# Mutating a nanobody against an antibiotic biosynthesis monooxygenase

The target is an antibiotic biosynthesis monooxygenase from Actinomycetaceae.

Target sequence: MTFVNICALSYPQGAEKMIEERFAHRAEMVDTMEGFRAFKLLRPVEGENRYYVVTEWESEEAFNKYMEWRDTRPDPAKQPQNTGMEITLMNFETVEDTEVAGK

Starting nanobody, numbered sequentially along the chain: QVQLVESGGGLVQAGGSLRLSCAASGSTFSNARRGWYRQAPGKERELVAAISSDGTRKYYADSVKGRFTISRDNAKNTVYLQMNSLKPEDTAVYYCAAMVSVADFDYWGQGTQVTVSS

Computed backbone of the complex, before any changes:
Amino acid sequence: MTFVNICALSYPQGAEKMIEERFAHRAEMVDTMEGFRAFKLLRPVEGENRYYVVTEWESEEAFNKYMEWRDTRPDPAKQPQNTGMEITLMNFETVEDTEVAGK
Amino acid sequence: QVQLVESGGGLVQAGGSLRLSCAASGSTFSNARRGWYRQAPGKERELVAAISSDGTRKYYADSVKGRFTISRDNAKNTVYLQMNSLKPEDTAVYYCAAMVSVADFDYWGQGTQVTVSS
Repeated sequence: MTFVNICALSYPQGAEKMIEERFAHRAEMVDTMEGFRAFKLLRPVEGENRYYVVTEWESEEAFNKYMEWRDTRPDPAKQPQNTGMEITLMNFETVEDTEVAGK
Repeated sequence: QVQLVESGGGLVQAGGSLRLSCAASGSTFSNARRGWYRQAPGKERELVAAISSDGTRKYYADSVKGRFTISRDNAKNTVYLQMNSLKPEDTAVYYCAAMVSVADFDYWGQGTQVTVSS
């Protein structure tokens, strides 16, 4: 059963390019972490107004080890409050997972 | 607006105790890892303690193990640092943080001064 973390970003009008540019350079470190499976940045289209930053992990333990690794990385100059954005965190376990054929 | 506000700092004699609190408002951080950091004059900010969202995974810097205890009350959206057996080298501004899964998007408080006199 995989573990999925979602960070939903509320943002001021006009910040779309800044958000997408930030994640074009994404946190390079996350994709090298043990047990990391996937990263997606979702742009809202309809029914939702927030961007979703989605990460999938082999287990909750793998996600917890990533978060512990993060303990030394926070940079106060880059806080969400300085950008007008608000963050909501959501955690999930994958109940049903259909594998995509091939690599 | 999301805010993290530290309280409980002050002046205390060596060997004394203080309890720091960090209350969050404007969002619920029950799913966030929370941490305490400190910065002494002329030094870089350093990690002191951190606690997982459910409170089951805790980290302490070697310099504070056995003296400091981190805890959280998710119903109050608050994280605590109990500081016992304080030493002059614990003198610093103490900052709390709420750590999210995305780098560069972590939340910080403005800090509270802790001064330990000999």

Every structure and binding effect here is a computed prediction; nothing has been measured.

## Glycine at 100 and 103

Is glycine in place of the nanobody's Val100 and Ala103 a downgrade from the incumbent, our best design so far? Yes, a predicted downgrade. In the CDR3 loop, Gly100 keeps a backbone hydrogen bond to the target's Arg70 but loses valine's contact with the target's Ile87 and Leu89. Gly103 gains a backbone bond to the target's Arg22, yet lost nonpolar contact and a floppier loop may outweigh it.

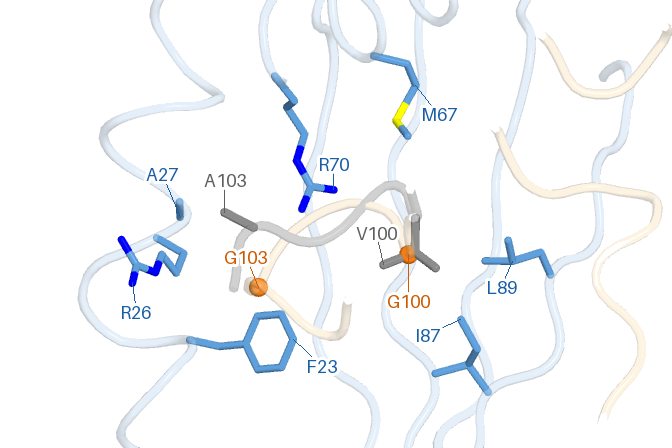
Glycines at 100 and 103 near the target's Arg70, Ile87 and Leu89, with old side chains gray, new ones orange and target residues blue. Each close-up shows one of several predicted models, with close polar atoms joined by dashes; the text goes by what most predictions agree on, which may be fewer bonds.

## Lysine at 33, arginine at 106

Would lysine in place of Arg33, with arginine in place of Asp106, be a gain or a loss? A large predicted loss, with no reliable bound structure. In the incumbent, Arg33 of CDR1 forms a salt bridge with the target's Asp71, and Asp106 of CDR3 forms one with the target's Arg70. Lysine preserves its charge, but Arg106 would bring like charges together.

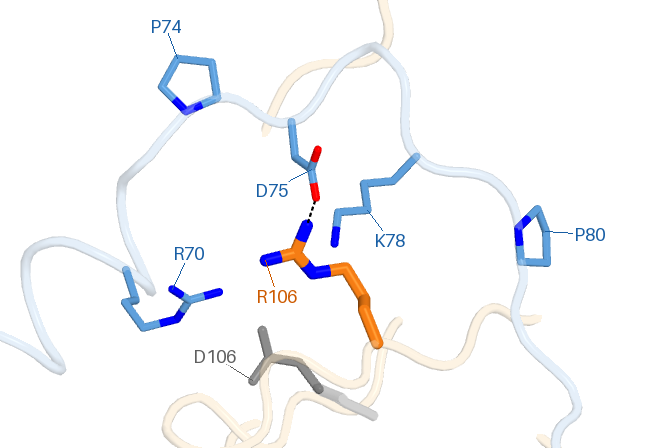
Arginine in place of Asp106, near the target's Arg70, Pro74 and Lys78.

## Lysine at 32, tyrosine at 101, valine at 105

What comes of lysine in place of Ala32, tyrosine in place of Ser101 and valine in place of Phe105? Predicted binding falls, and the nanobody shifts. Lys32 gains contact with the target's Ile87 and Leu89. Tyr101 hydrogen-bonds to the target's Asp71, giving up serine's bond to the target's Asn5. Phe105 lay among the target's Leu9, Arg22, Phe23, Pro80, Met85 and Ile87; valine reaches only Ile87, probably leaving that largely nonpolar pocket underfilled.

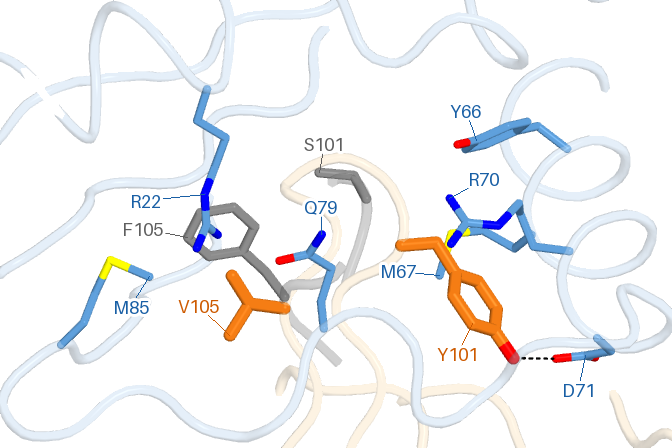
Tyr101 and Val105, with the target's Arg22, Arg70, Asp71 and Met85.

## Phenylalanine at 101 and 107, isoleucine at 103

How should we rate phenylalanine in place of both Ser101 and Tyr107, plus isoleucine in place of Ala103? Most likely harmful, the prediction says. Phe101 reaches the target's Cys7, Leu9 and Phe23, and Ile103 its Phe23, Arg26 and Phe39. However, hydrogen bonds to the target's Asn5 and Ile87 backbone disappear with the serine and tyrosine. Added nonpolar contact apparently fails to compensate.

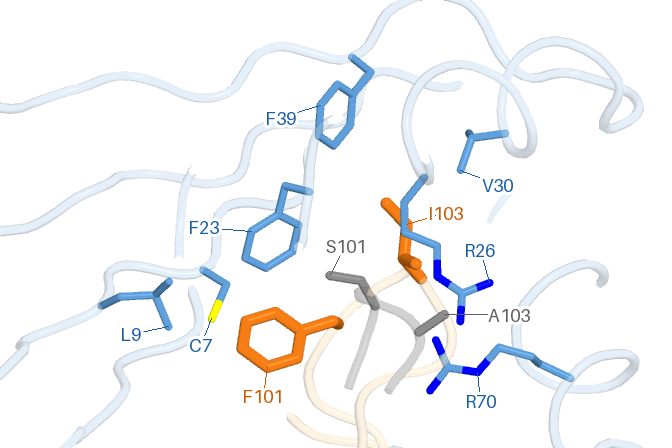
Phe101 and Ile103 among the target's Cys7, Leu9, Phe23 and Phe39.

## Methionine at 101, tryptophan at 102

What should we expect from methionine in place of Ser101 and tryptophan in place of Val102? Binding is expected to diminish sharply. Val102 nestled against the target's Cys7, Phe23 and Val53. Tryptophan spreads further, to the target's Phe39, Thr55 and Tyr66, but Met101 loses the bond to its Asn5. The nanobody's Asp104, Phe105 and Trp108 also shed contacts, suggesting that the bulk displaces the loop.

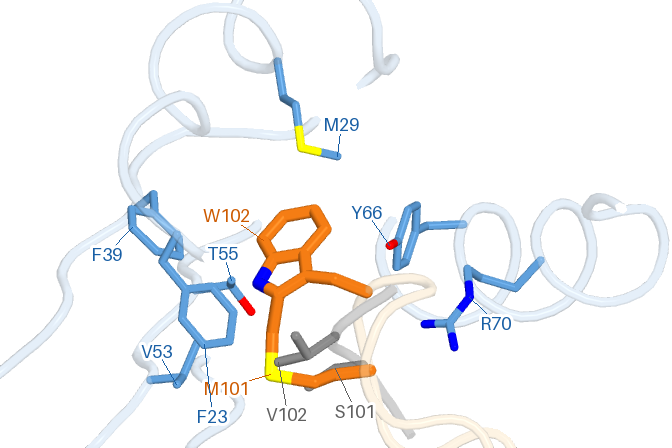
Trp102 and Met101, with the target's Phe23, Phe39, Val53 and Tyr66.

## Phenylalanine at 101, glutamate at 106, leucine at 107

Do we downgrade the incumbent with phenylalanine in place of Ser101, glutamate in place of Asp106 and leucine in place of Tyr107? Yes, severely, by prediction, and the mutant cannot be placed with confidence. Glutamate keeps the charge that suits the target's Arg70, though with longer reach. The other mutations remove hydroxyls that probably bond to the target's Asn5 and Ile87.

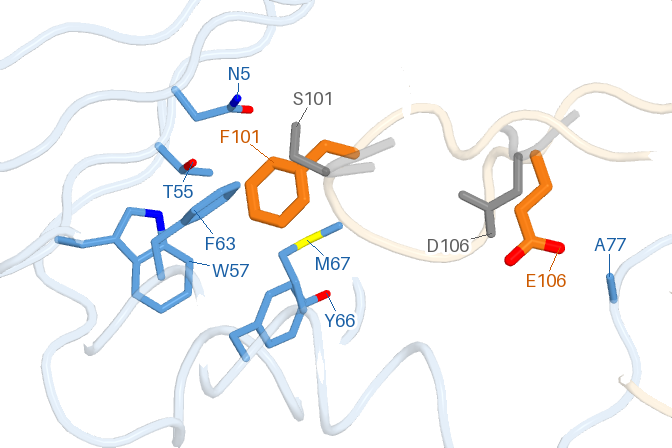
Phe101 and Glu106, with the target's Asn5, Phe63 and Tyr66.

## Glutamate at 100 and 104, threonine at 101

Do we gain or lose with glutamate in place of both Val100 and Asp104, and threonine in place of Ser101? We lose heavily in the prediction, which yields no dependable complex. Glu100 would put a charge beside the target's nonpolar Ile87 and Leu89. Threonine adds a branch near the target's Asn5, and Glu104 lengthens the salt-bridge partner of its Lys78. Any of these could contribute.

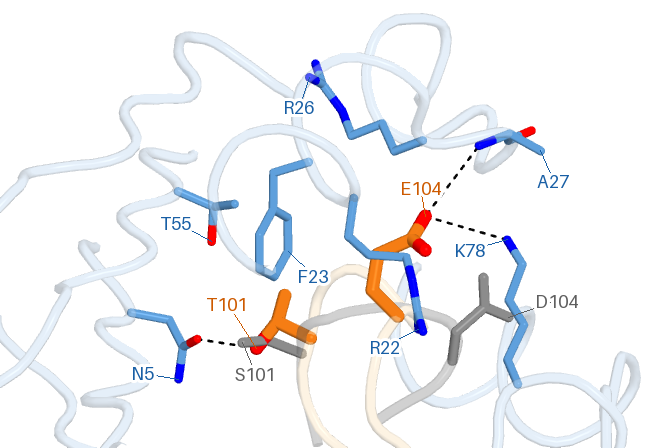
Thr101 and Glu104, with the target's Asn5, Arg26 and Lys78.

## Glutamine at 101, phenylalanine at 106, lysine at 107

What is the outcome of glutamine in place of Ser101, phenylalanine in place of Asp106 and lysine in place of Tyr107? A steep predicted reduction, leaving the binding geometry uncertain. Phe106 cannot form a salt bridge with the target's Arg70, and Lys107 removes a ring resting against the target's Pro80 and Ile87. Glutamine can hydrogen-bond, but may be too long for serine's place.

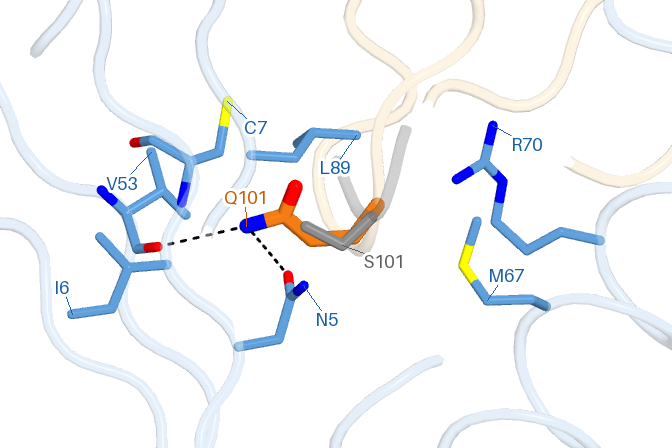
Glutamine in place of Ser101, near the target's Asn5, Cys7 and Arg70.

## Asparagine at 33, alanine at 102

How does asparagine in place of Arg33, with alanine in place of Val102, rate? Very harmful, most likely; the model finds no convincing placement. Shorter, neutral asparagine cannot reproduce the salt bridge to the target's Asp71, and alanine would fill less of the space beside its Phe23 and Val53.

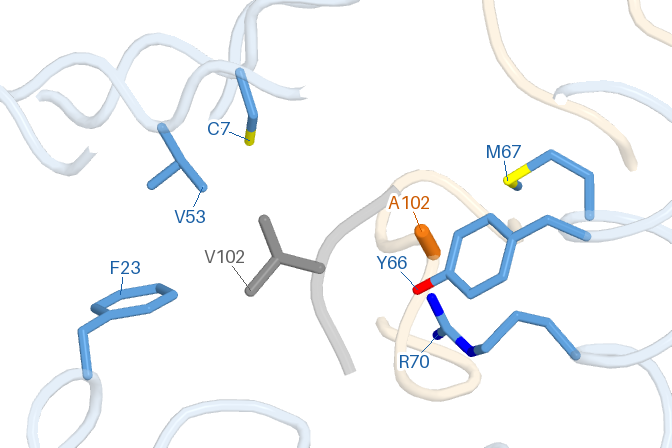
Alanine in place of Val102, overlaid on the incumbent's pose near the target's Cys7, Phe23 and Val53.

## Isoleucine at 33, phenylalanine at 57 and 100

What effect would isoleucine in place of Arg33 have, alongside phenylalanine in place of both Arg57 and Val100? Binding is expected to weaken greatly, and no trustworthy structure emerges. Arg57, in CDR2, pairs with the target's Glu68, so this mutant strips both arginines from an acidic stretch of target helix. Phe100 may also crowd the target's Ile87 and Leu89.

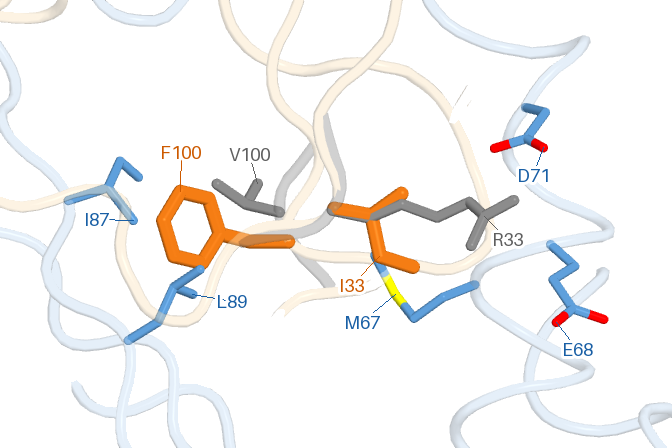
Phe100 and Ile33, overlaid on the incumbent's pose with the target's Glu68, Asp71, Ile87 and Leu89.

## Tyrosine at 57, aspartate at 102

Should tyrosine in place of Arg57, with aspartate in place of Val102, count as a downgrade? Yes, a major predicted one, without a settled binding mode. Tyrosine forfeits the charge pairing with the target's Glu68. Aspartate would carry a charge into the space by the target's Phe23 and Val53, where shedding its water is probably costly.

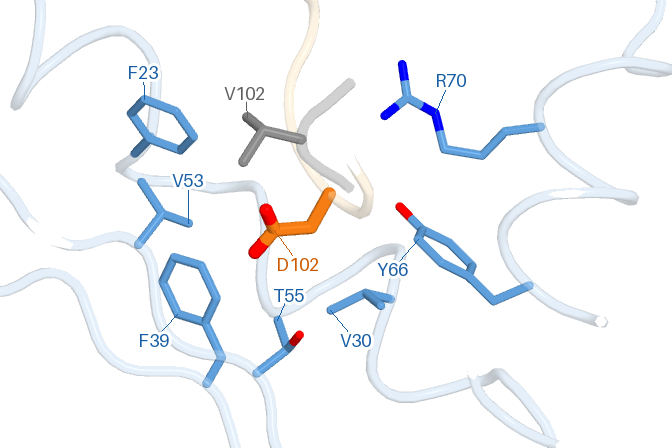
Aspartate in place of Val102, among the target's Phe23, Phe39 and Val53.

## Threonine at 57, tryptophan at 107

Is threonine in place of Arg57, with tryptophan in place of Tyr107, a gain or a loss? A large loss, as modelled. Thr57 only grazes the target's Glu68, with no salt bridge. Trp107 meets the target's Asn82, Met85 and Ile87, but loses tyrosine's contact with its Pro80 and the hydrogen bond to its Ile87 backbone. Either lost polar link could matter.

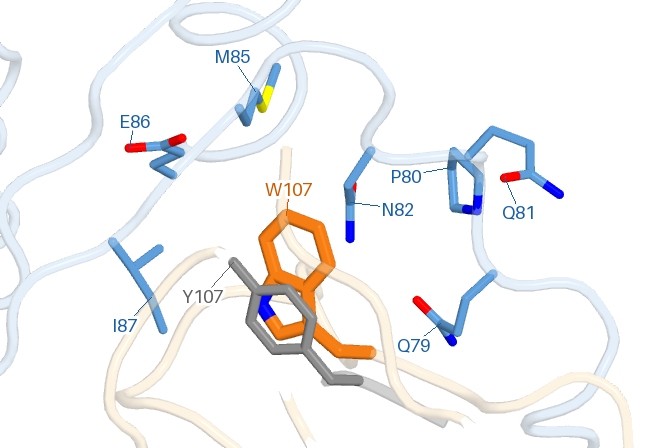
Tryptophan in place of Tyr107, beside the target's Pro80, Asn82, Met85 and Ile87.

## Aspartate at 31, tryptophan at 103 and 105

What happens with aspartate in place of Asn31 and tryptophan in place of both Ala103 and Phe105? Predicted binding drops sharply, and the nanobody's position is unresolved. Asn31 hydrogen-bonded to the target's Leu89 backbone, and aspartate brings a charge there. Ala103 only brushed the target's Arg70, while Phe105 was already well surrounded, so the tryptophans may overcrowd the interface.

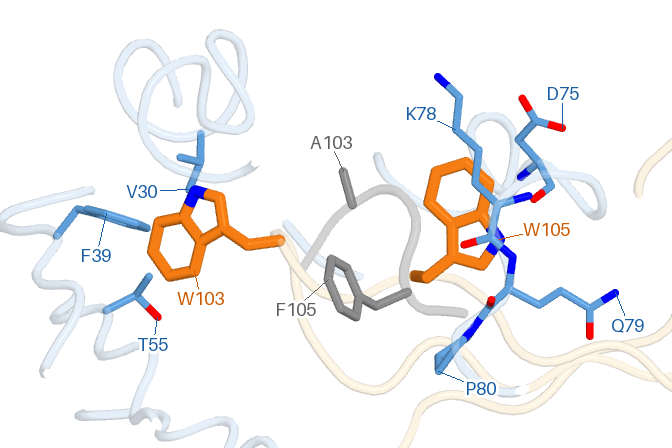
Trp103 and Trp105, overlaid on the incumbent's pose near the target's Phe39, Lys78 and Pro80.

## Tryptophan at 33, alanine at 100, threonine at 101

How would you rate tryptophan in place of Arg33, alanine in place of Val100 and threonine in place of Ser101? Most likely very harmful, with no credible complex predicted. The salt bridge to the target's Asp71 becomes impossible, and alanine offers less surface to its Ile87 and Leu89. Threonine's own effect cannot be separated out.

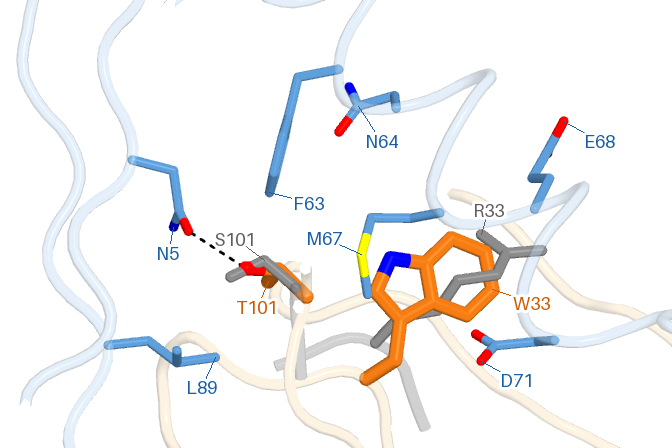
Thr101 and Trp33, with the target's Asn5, Met67, Glu68 and Asp71.

## Tryptophan at 33, glycine at 103

What do we expect of tryptophan in place of Arg33 with glycine in place of Ala103? Much weaker predicted binding, again without a reliable structure. An earlier mutant with Gly103 still docked, so suspicion falls on tryptophan, a bulky, neutral ring facing the target's acidic Glu68 and Asp71.

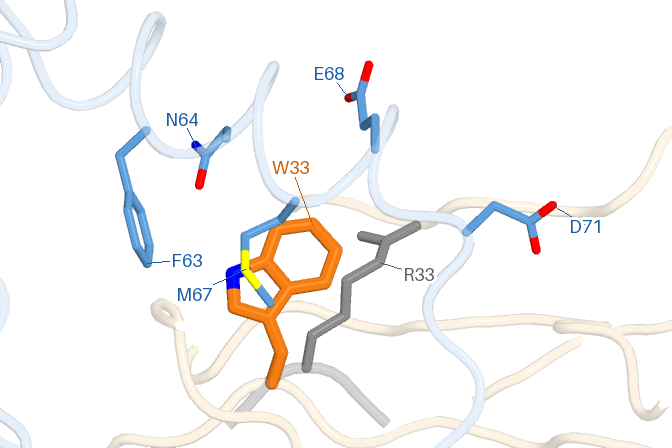
Tryptophan in place of Arg33, near the target's Met67, Glu68 and Asp71.

## Aspartate at 26, serine at 31, asparagine at 59

Is it a downgrade to put aspartate in place of Gly26, serine in place of Asn31 and asparagine in place of Tyr59? No, it is a predicted upgrade, and this mutant becomes the incumbent. In CDR2, Tyr59 only skimmed the target's Asp71, whereas Asn59 hydrogen-bonds to it. Ser31 gives up the bond to the target's Leu89 backbone, and position 26 makes no lasting contact before or after. The nanobody's Phe29 also gains contact with the target's Ile87. The new hydrogen bond plausibly helps, though no mutant tests it alone.

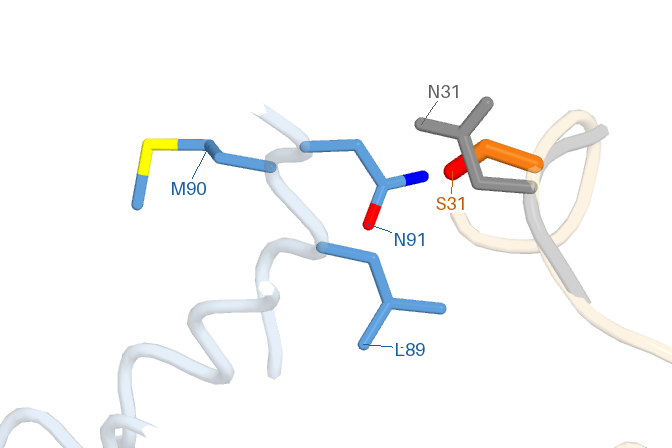
Serine in place of Asn31, beside the target's Leu89, Met90 and Asn91.

## Threonine at 31, leucine at 105

Would threonine in place of Ser31, with leucine in place of Phe105, bring a gain or a loss? A predicted gain, and both mutations carry forward. Thr31, like serine, only lightly meets the target's Leu89 and Asn91. Leu105 keeps the target's Phe23 and Pro80 while trading its Arg22 and Met85 for its Cys7 and Leu9. Leucine may suit this nonpolar strand surface better than a flat ring does, though threonine could share the credit.

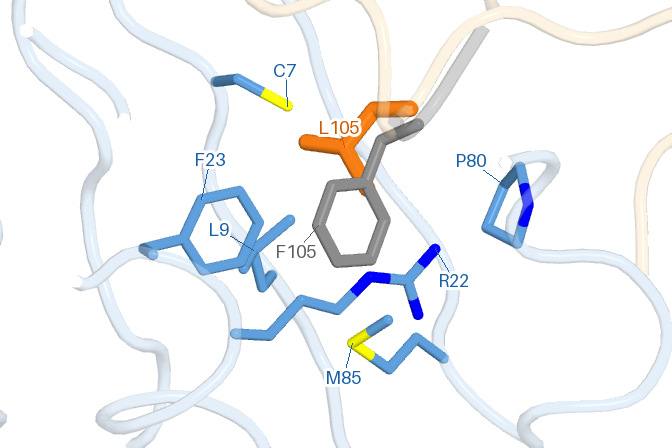
Leucine in place of Phe105, among the target's Cys7, Leu9, Phe23 and Pro80.

## Tyrosine at 105, glutamine at 106

What results from tyrosine in place of Leu105 and glutamine in place of Asp106? A predicted reduction, so the incumbent stays. Tyr105 hydrogen-bonds to the target's Arg22 but leaves its Cys7, Leu9 and Phe23. Gln106 bonds to the backbone of the target's Asp75 and Lys78, losing the salt bridge to its Arg70. These new bonds seem a poor exchange for nonpolar contact and charge pairing.

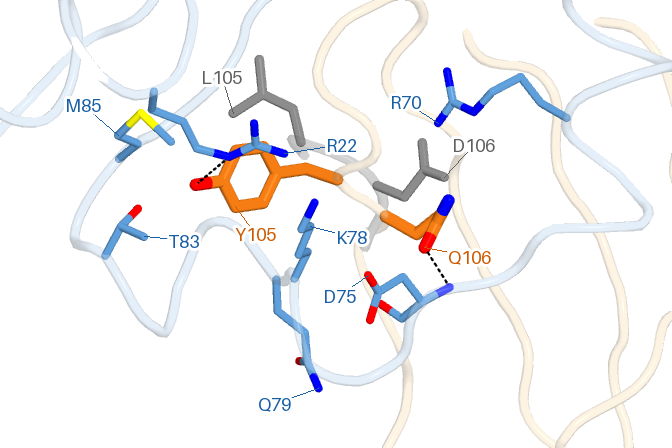
Tyr105 and Gln106, with the target's Arg22, Arg70, Asp75 and Lys78.

## What this target wants from a binder

The best design carries Asp26, Thr31, Asn59 and Leu105. It is predicted to bind far better than the starting nanobody, with a confidently modelled interface.

Its sequence: QVQLVESGGGLVQAGGSLRLSCAASDSTFSTARRGWYRQAPGKERELVAAISSDGTRKNYADSVKGRFTISRDNAKNTVYLQMNSLKPEDTAVYYCAAMVSVADLDYWGQGTQVTVSS

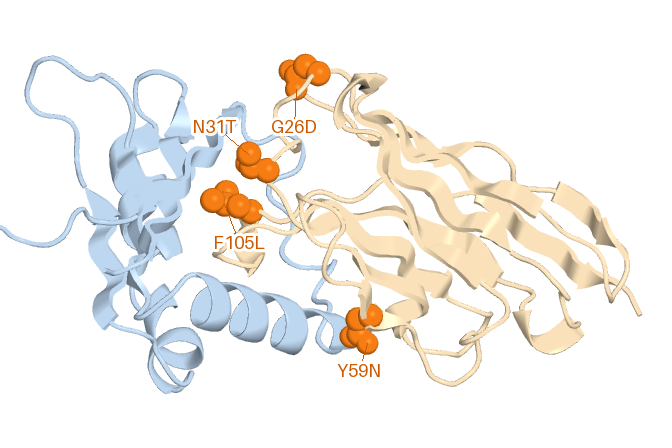
The final complex, with the target pale blue, the nanobody pale orange and side chains that differ from the start as orange spheres.

Because mutations came in groups, individual preferences are inferences. Along the target's helix, the predictions favor matched charges: the nanobody's Arg57, Arg33 and Asp106 facing the target's Glu68, Asp71 and Arg70, respectively. They also favor a small hydrogen-bond donor at 59, like asparagine, beside the target's Asp71.

In CDR3, they favor medium-sized aliphatic side chains: Val100 against the target's Leu89, Val102 against its Phe23, and Leu105 by its Cys7 and Leu9. Position 101 seems to need little serine, bonded to the target's Asn5, and position 107 a tyrosine against the target's Pro80 and Ile87. The nanobody's framework contributes too, with Tyr37 and Trp108 against the target's Pro74.

The predictions disfavor removing the helix salt bridges, putting charges at 100 or 102, shrinking those valines, and crowding positions 101 to 103 with large side chains.